Designing a minibinder against a YxiE-like universal stress protein

The binder covers a strand near the C-terminus of its target, a YxiE-like universal stress protein from Ascidiacea, together with neighbouring loops and part of an early helix. All structures and outcomes here are computed from modelled interfaces, not measured.

Target sequence: MKVLVAVDPSNIAEGAFDWYIKNVHQPDNEIVVCHQAEQPKLPTLGHGGAFPAEEIARIMTEHNKTLADLENQYTMKSKQAKKSKVVVETTEGKPGQAIVKLAEKSQVDLIVMGTRGQGAIRRTILGSVSDYVLHHTKIPVLICHG

Starting binder, 66 residues: MRKIKVGKYEVEASYKNGIYSLKLFKNDELLMWFIMKELPDKPQDFQEKIVNRIVGAPIVGVFEEN

Here is the predicted structure of the unmutated complex.
Amino acid sequence: MKVLVAVDPSNIAEGAFDWYIKNVHQPDNEIVVCHQAEQPKLPTLGHGGAFPAEEIARIMTEHNKTLADLENQYTMKSKQAKKSKVVVETTEGKPGQAIVKLAEKSQVDLIVMGTRGQGAIRRTILGSVSDYVLHHTKIPVLICHG
Amino acid sequence: MRKIKVGKYEVEASYKNGIYSLKLFKNDELLMWFIMKELPDKPQDFQEKIVNRIVGAPIVGVFEEN
């Protein structure tokens, strides 16, 4: 079985990955870690029309470091599953669209997403990302405690 | 919709508008929500392998069989 696990820098996503490994994962499963990155907000023009090149460079450097750190984090976490094939994929754009696109491209059998363990979620509508994924693919979705 | 309670766990399963939903709760806190739009060949395999392991007991009759 090939499984996509959607992650971001939050503790909720890390908890969901750990929960999946503990409770669902089997050694013969393949894991695709979907690392969705939001594009940073860049200034277009500085005050008075000056081009803020140094500020843009700093913002992009920090963004790229955040992406690299998260990719390394999940690459290291996935080494604990010694027998399992794990691929970490970084995507950009809107989270739900990125998850569906990668899940279909990779032909996964299951999509795993985290959620907050609040009592309100027991009886309420899914979050916007999960709702989008459910409405835009036929692939089964597992939402678990992050 | 079916509801099965085993100790501190509760399993809710339903089929509505072409969507199967299985929720696992512990002390009213959602642990897992499994959702599929179409009947897979063996939805019971997920329930037996995952839910029963977490609960520590066999749970049967959550999904209907033909």
């Amino acid at each position: 079985m090939k499984v996509l696990v959607a992650v971001d820098p939050s503790n909720i996503a890390e908890g969901a990955f750990d929960w999946y490994i503990k409770n669902v994962h089997q050694p013969d499963n393949e894991i695709v870690v979907c690392h969705q990155a939001e594009q940073p907000k860049l200034p277009t023009l500085g005050h008075g029309g000056a081009f803020p090149a140094e500020e843009i460079a700093r913002i992009m450097t920090e963004h790229n470091k955040t992406l690299a750190d998260l990719e390394n984090q999940y690459t290291m976490k996935s080494k604990q599953a010694k027998k399992s094939k794990v691929v970490v994929e970084t995507t950009e754009g809107k989270p739900g669209q990125a998850i569906v696109k990668l899940a279909e491209k990779s032909q996964v059998d299951l999509i795993v997403m985290g959620t907050r363990g609040q009592g309100a979620i027991r009886r309420t509508i899914l979050g916007s990302v999960s709702d989008y994924v459910l409405h835009h693919t036929k692939i089964p979705v597992l939402i678990c405690h992050g | 919709m079916r509801k099965i309670k085993v100790g501190k766990y509760e399993v809710e399963a339903s089929y509505k508008n072409g969507i199967y939903s299985l929720k696992l709760f512990k002390n009213d806190e959602l642990l897992m929500w499994f959702i599929m739009k179409e009947l897979p060949d063996k939805p019971q395999d997920f329930q037996e392998k995952i839910v029963n392991r977490i609960v520590g007991a066999p749970i049967v009759g959550v999904f209907e069989e033909n």

At the start, the binder's fourth strand pairs with the target's, making backbone hydrogen bonds to target V141, I143 and H145. The binder's preceding strands meet target R122, and its helix lies against target W19, N23 and V24. Substitutions are always in the binder, and each mutant is made from and compared with the baseline, the best design so far.

1. With E12P/E38Q/I54K, the predicted affinity of the binder for the target falls steeply. In the baseline, binder E12 and E38 form salt bridges with target R122 and K138, and binder I54 rests against target W19 and N23. The mutant cannot be placed reliably. It removes acids, puts proline in a strand and adds charge beside an aromatic ring, and any of these could be responsible.

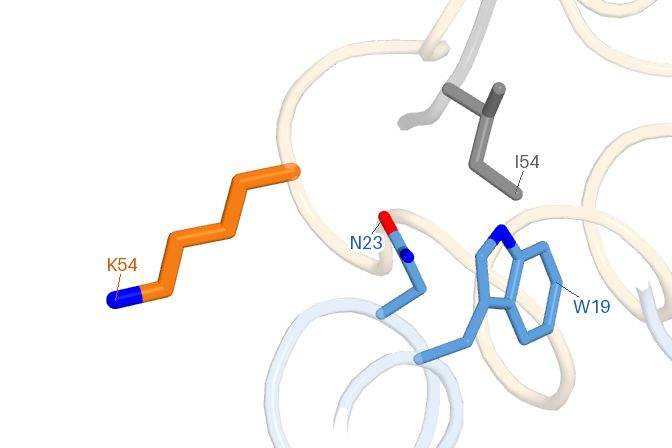
I54K beside target W19 and N23, with the mutant laid onto the earlier pose, the old side chain gray, the new one orange and target residues blue. Throughout, dashed lines are the polar contacts of just the one model drawn; only those that persist from model to model count as bonds in the text.

2. The modelled interaction between the target and the F25E mutant suffers badly. Binder F25, on the third strand, lies against target R122, and the mutant has no dependable pose. Glutamate could in principle pair with arginine, but binder E10 and E12 already do, so an aromatic surface is probably more useful here than another acid.

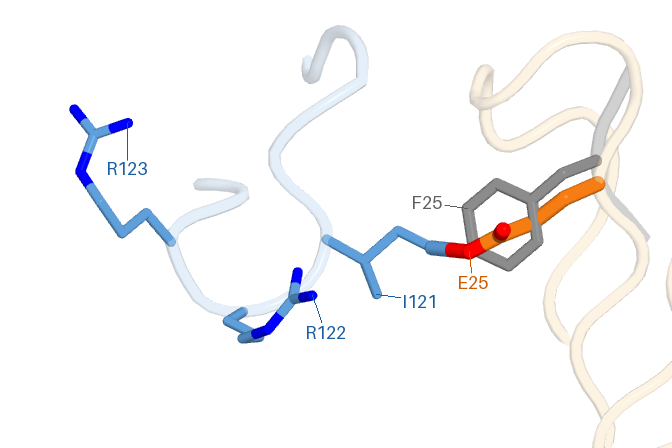
F25E with target I121, R122 and R123.

3. K23Y is predicted to weaken binding. Binder K23, also on the third strand, hydrogen-bonds to the backbone of target R122. The mutant's placement is uncertain, but a rigid tyrosine plausibly cannot reach that backbone as a flexible lysine does.

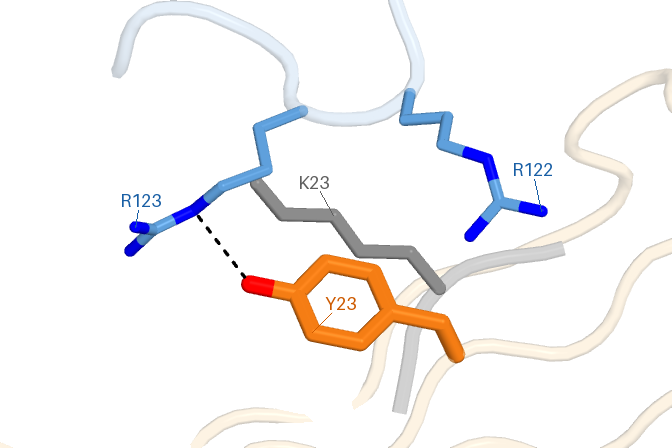
K23Y with target R122 and R123.

4. E38D — predicted call: no real difference. Binder E38, in the loop after the fourth strand, both leans on target K138 and forms a salt bridge with it. The shorter aspartate keeps only the bridge, suggesting that charge matters more than length here. The baseline keeps E38.

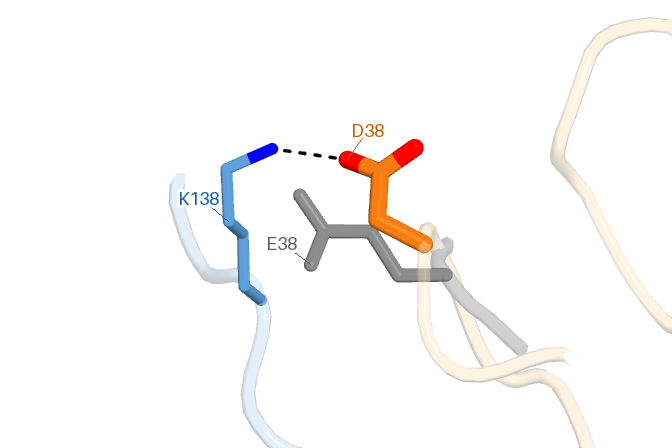
E38D with target K138.

5. With R53Q, the computed affinity falls. From the helix, binder R53 hydrogen-bonds to the backbone of target N23. Glutamine is shorter and uncharged and may not sustain that bond, although the mutant's pose is too uncertain to tell.

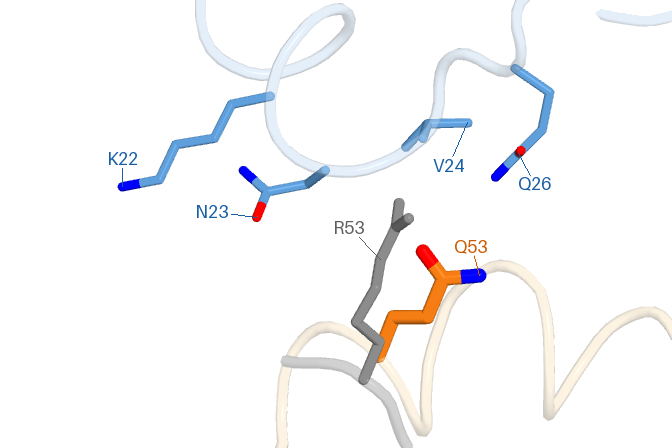
R53Q near target K22, N23, V24 and Q26, with the mutant laid onto the earlier pose.

6. The predicted interaction between the target and the E38N mutant suffers. Asparagine resembles the tolerated aspartate in size but cannot form a salt bridge with target K138. No reliable pose emerges, yet the comparison points to the lost charge.

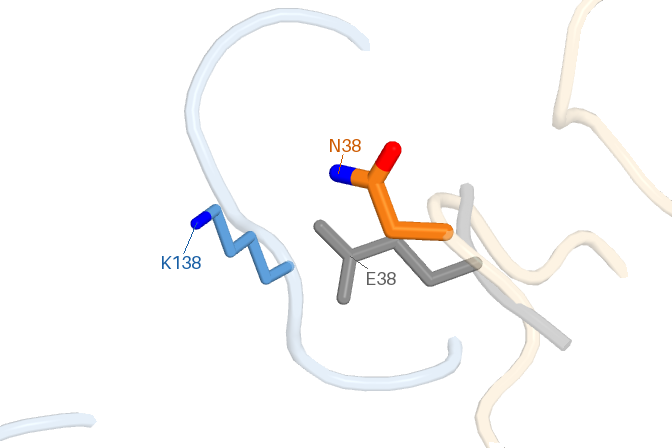
E38N with target K138.

7. E29K/W33T/E38N weakens modelled binding. On the fourth strand, binder W33 lies against target L126 and I143. Threonine gives up that packing, keeps the backbone bond to I143, and touches and hydrogen-bonds to target H145. Binder N38 meets target K138 without a salt bridge, while binder position 29 stays peripheral. Since E38N is unfavorable alone, this result says little about the threonine.

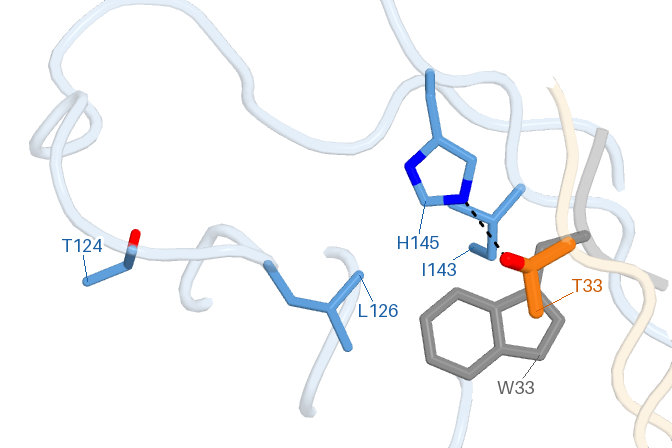
W33T with target T124, L126, I143 and H145.

8. F46Y — predicted call: worse. Binder F46, in the helix, only grazes target L142, and the mutant has no trustworthy pose. The added hydroxyl may be awkward in nonpolar surroundings, but so faint a contact does not explain the loss.

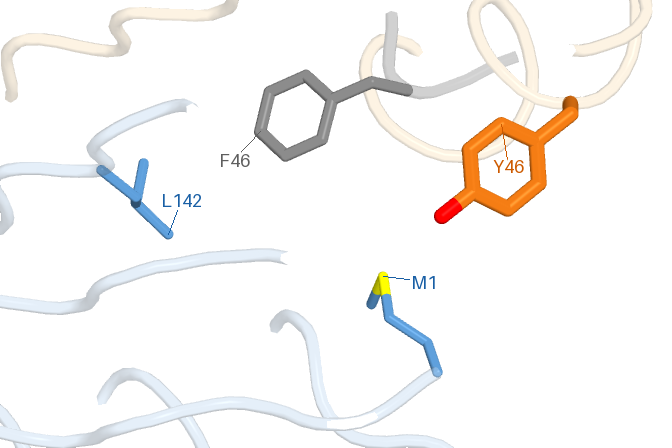
F46Y near target M1 and L142, with the mutant laid onto the earlier pose.

9. With L31F/M32Q/W33F, the expected affinity drops sharply. All three sit on the pairing strand, where binder L31 bonds to the backbone of target H145, binder M32 covers target W19 and L142, and binder W33 covers target L126 and I143. The mutant cannot be docked with confidence. A polar glutamine against a hydrophobic patch is one suspect, but its effect is not isolated.

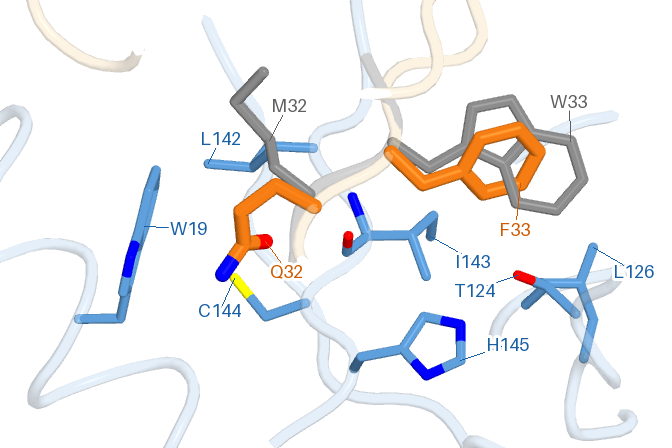
W33F and M32Q with target W19, T124, L126, L142, I143, C144 and H145.

10. The computed interaction between the target and the E10R/K23G/F34K mutant suffers heavily. Binder E10 and K23 normally hold target R122, and binder F34 sits against target L110, P140 and L142. The mutant, whose position is unresolved, swaps an attractive charge for a repulsive one, removes a hydrogen-bonding side chain and offers lysine to a greasy surface. The blame cannot be divided.

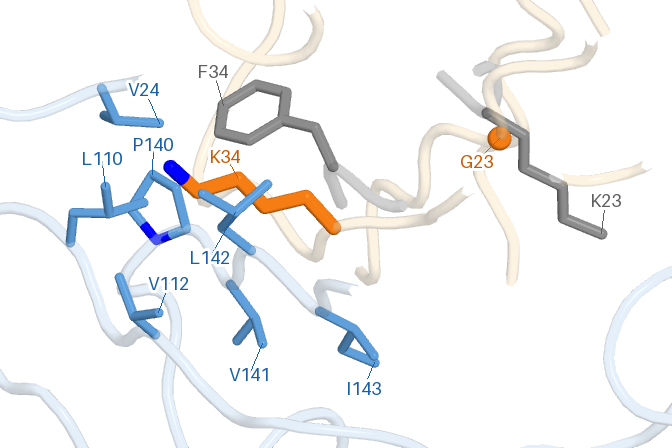
F34K and K23G, laid onto the earlier pose, with target residues including L110, P140 and L142.

11. I54Q is predicted to weaken binding. This tests the helix contact with target W19 and N23 by itself. The mutant's pose is unreliable, but the result suggests that a nonpolar side chain suits this spot better than an amide.

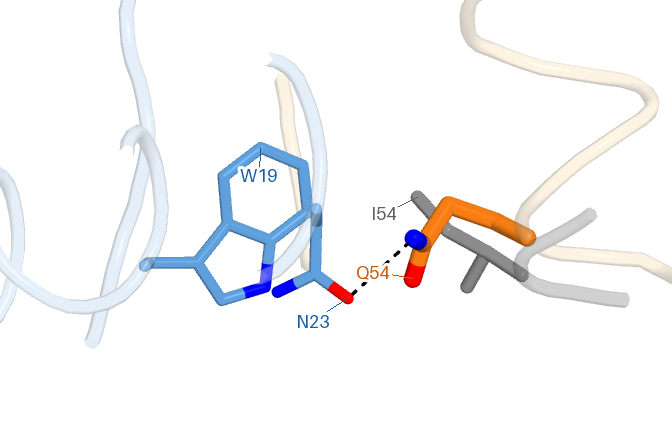
I54Q with target W19 and N23.

12. M36A — predicted call: better. Binder M36, on the pairing strand, touches target P140, and alanine still does. The gain comes even though binder E38 loses its salt bridge to target K138, so the contacts do not explain it. Perhaps the small side chain lets the strand settle more comfortably. M36A joins the baseline.

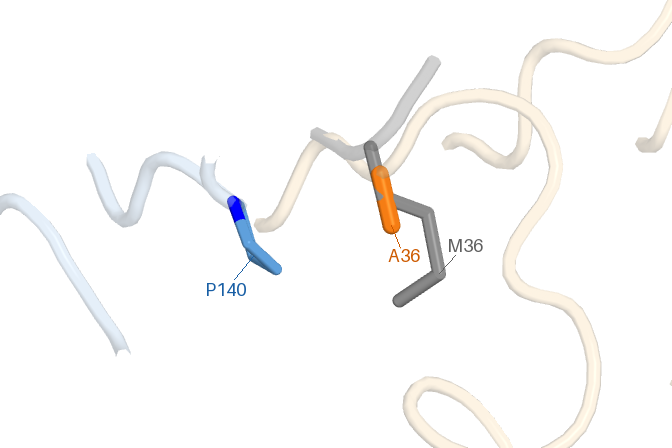
M36A with target P140.

13. With L31A, the modelled affinity falls a long way. Binder L31 bonds to target H145 through its backbone, which alanine could equally do, yet the mutant has no credible pose. The leucine side chain may instead support the binder's own fold or hold the strand in shape.

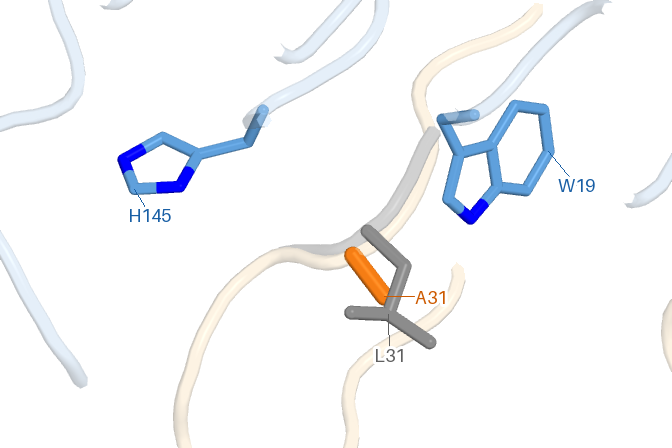
L31A with target W19 and H145.

14. The predicted interaction between the target and the I35E mutant suffers severely. Binder I35 rests on target L134 and pairs with the backbone of target V141. The mutant cannot be positioned reliably. Glutamate probably pays heavily for shedding water in this nonpolar spot, and it favors strands less than isoleucine does.

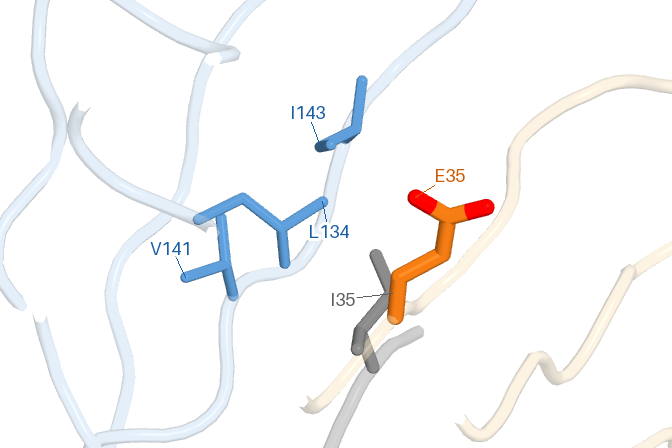
I35E with target L134, V141 and I143.

15. Q47I improves computed binding. Binder Q47, in the helix, has no persistent target contact, and isoleucine just brushes target L142. Elsewhere, binder I35 reaches target L126 and binder E38 recovers its salt bridge, while binder F46 leaves target L142 and binder K37 loses its bond to target T137. The benefit may therefore come partly from reseating the binder. Q47I is carried forward.

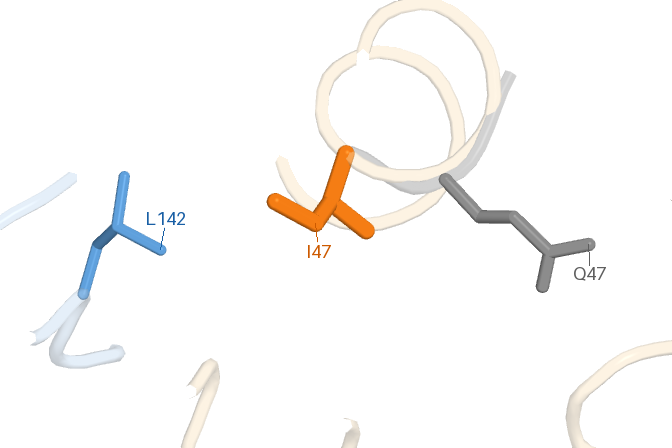
Q47I with target L142, the old binder laid onto the new pose.

16. F34L/K37H/F46Y — predicted call: worse. Binder L34 touches target L142 in place of L110 and P140. Binder H37 keeps a bond to the backbone of target L134, trades H135 for T137, and meets K138. Binder F46 now spans target M1, V24, Q26 and L110, of which tyrosine retains only M1. Binder E38 and R53 also lose their polar contacts. F46Y was unfavorable alone and may contribute again.

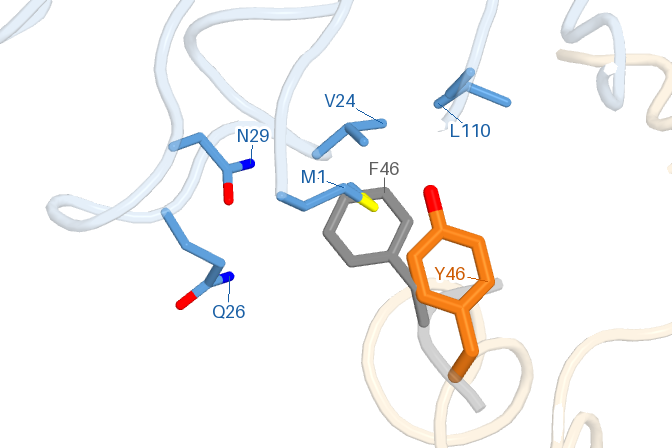
F46Y with target M1, V24, Q26, N29 and L110.

17. With E38N, now on the M36A/Q47I baseline, the expected affinity falls. Asparagine makes no lasting target contact, so both the salt bridge and the packing against target K138 go. Binder I35 also leaves target L126. As a lone substitution, removing this charge again appears costly.

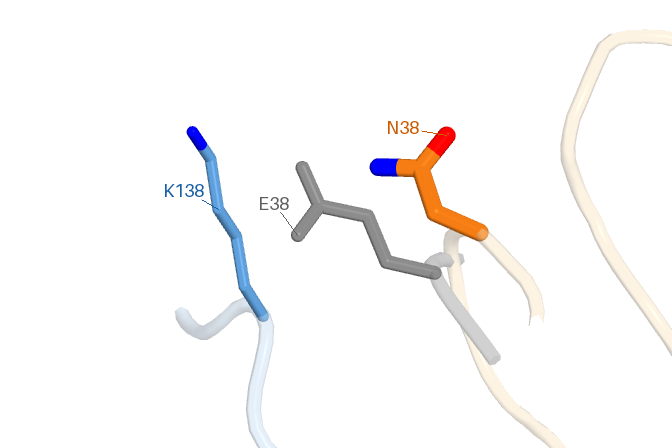
E38N with target K138.

18. The modelled interaction between the target and the F34Y/E38N/P43V mutant benefits. Binder Y34 keeps target L110 and P140 and adds L142. Binder N38 lets go of target K138, and V43, in the binder's helix, gives up proline's contact with target P140. Binder L39 now meets P140, K37 regains target T137, and F46 shifts from target M1 and L110 to L142. Because E38N alone is unfavorable, F34Y, P43V or the combination presumably outweighs it. All three enter the baseline.

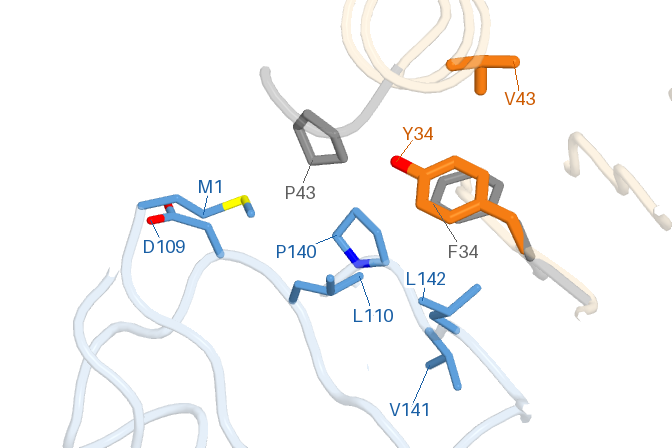
F34Y and P43V with target M1, D109, L110, P140, V141 and L142.

19. W33T/I50T/I54V is predicted to improve binding. Binder T33 loses tryptophan's packing against target L126 and I143 but keeps the backbone pairing, still touches target T124, and hydrogen-bonds to T124 and H145. In the helix, binder position 50 moves from target V24 to W19, while V54 keeps only target N23. Binder K23 regains its bond to target R122, and binder L30 shifts from target T124 to H145. Smaller side chains may allow a closer fit, though none can be credited individually. All three are kept.

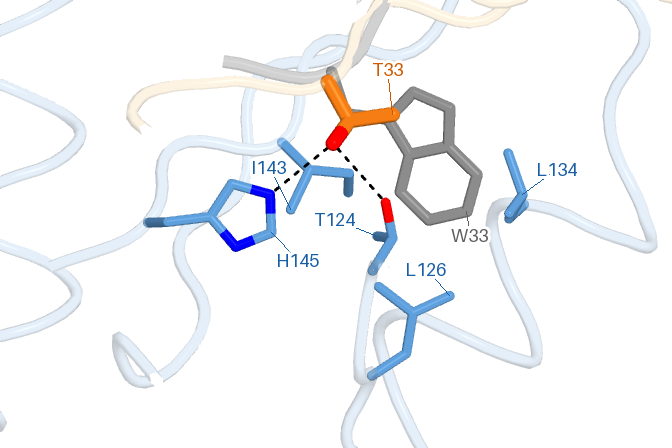
W33T with target T124, L126, L134, I143 and H145.

This last mutant is the best design overall. It carries W33T/F34Y/M36A/E38N/P43V/Q47I/I50T/I54V, has a confidently modelled interface, and is predicted to bind far better than the starting binder.

Final binder: MRKIKVGKYEVEASYKNGIYSLKLFKNDELLMTYIAKNLPDKVQDFIEKTVNRVVGAPIVGVFEEN

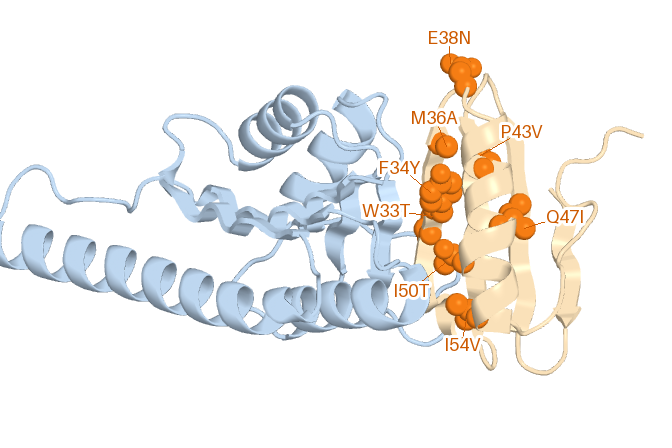
The whole final complex, with the target pale blue, the binder pale orange and side chains that differ from the start as orange spheres.

The predictions favor a binder built around strand pairing, with binder positions 31, 33 and 35 bonded to the backbones of target H145, I143 and V141. They favor leucine at 31, a hydrophobic residue at 35 against target L134, and a small alanine at 36 beside target P140. The best design covers target W19, L110, P140 and L142 with methionine at 32 and an aromatic ring at 34. Threonine at 33 can hydrogen-bond to target T124 and H145, although it is only tested alongside other substitutions.

Around target R122, the predictions favor keeping binder F25 and K23, with the acids at 10 and 12 as salt-bridge partners. In the binder's helix, they favor phenylalanine at 46, isoleucine at 47, arginine at 53 for the backbone of target N23, and a nonpolar residue at 54. An acid at binder position 38, facing target K138, is preferred when that position changes alone, but the best design does without it. The changes most clearly disfavored are putting glutamate at binder position 25 or 35 and trimming binder L31 to alanine.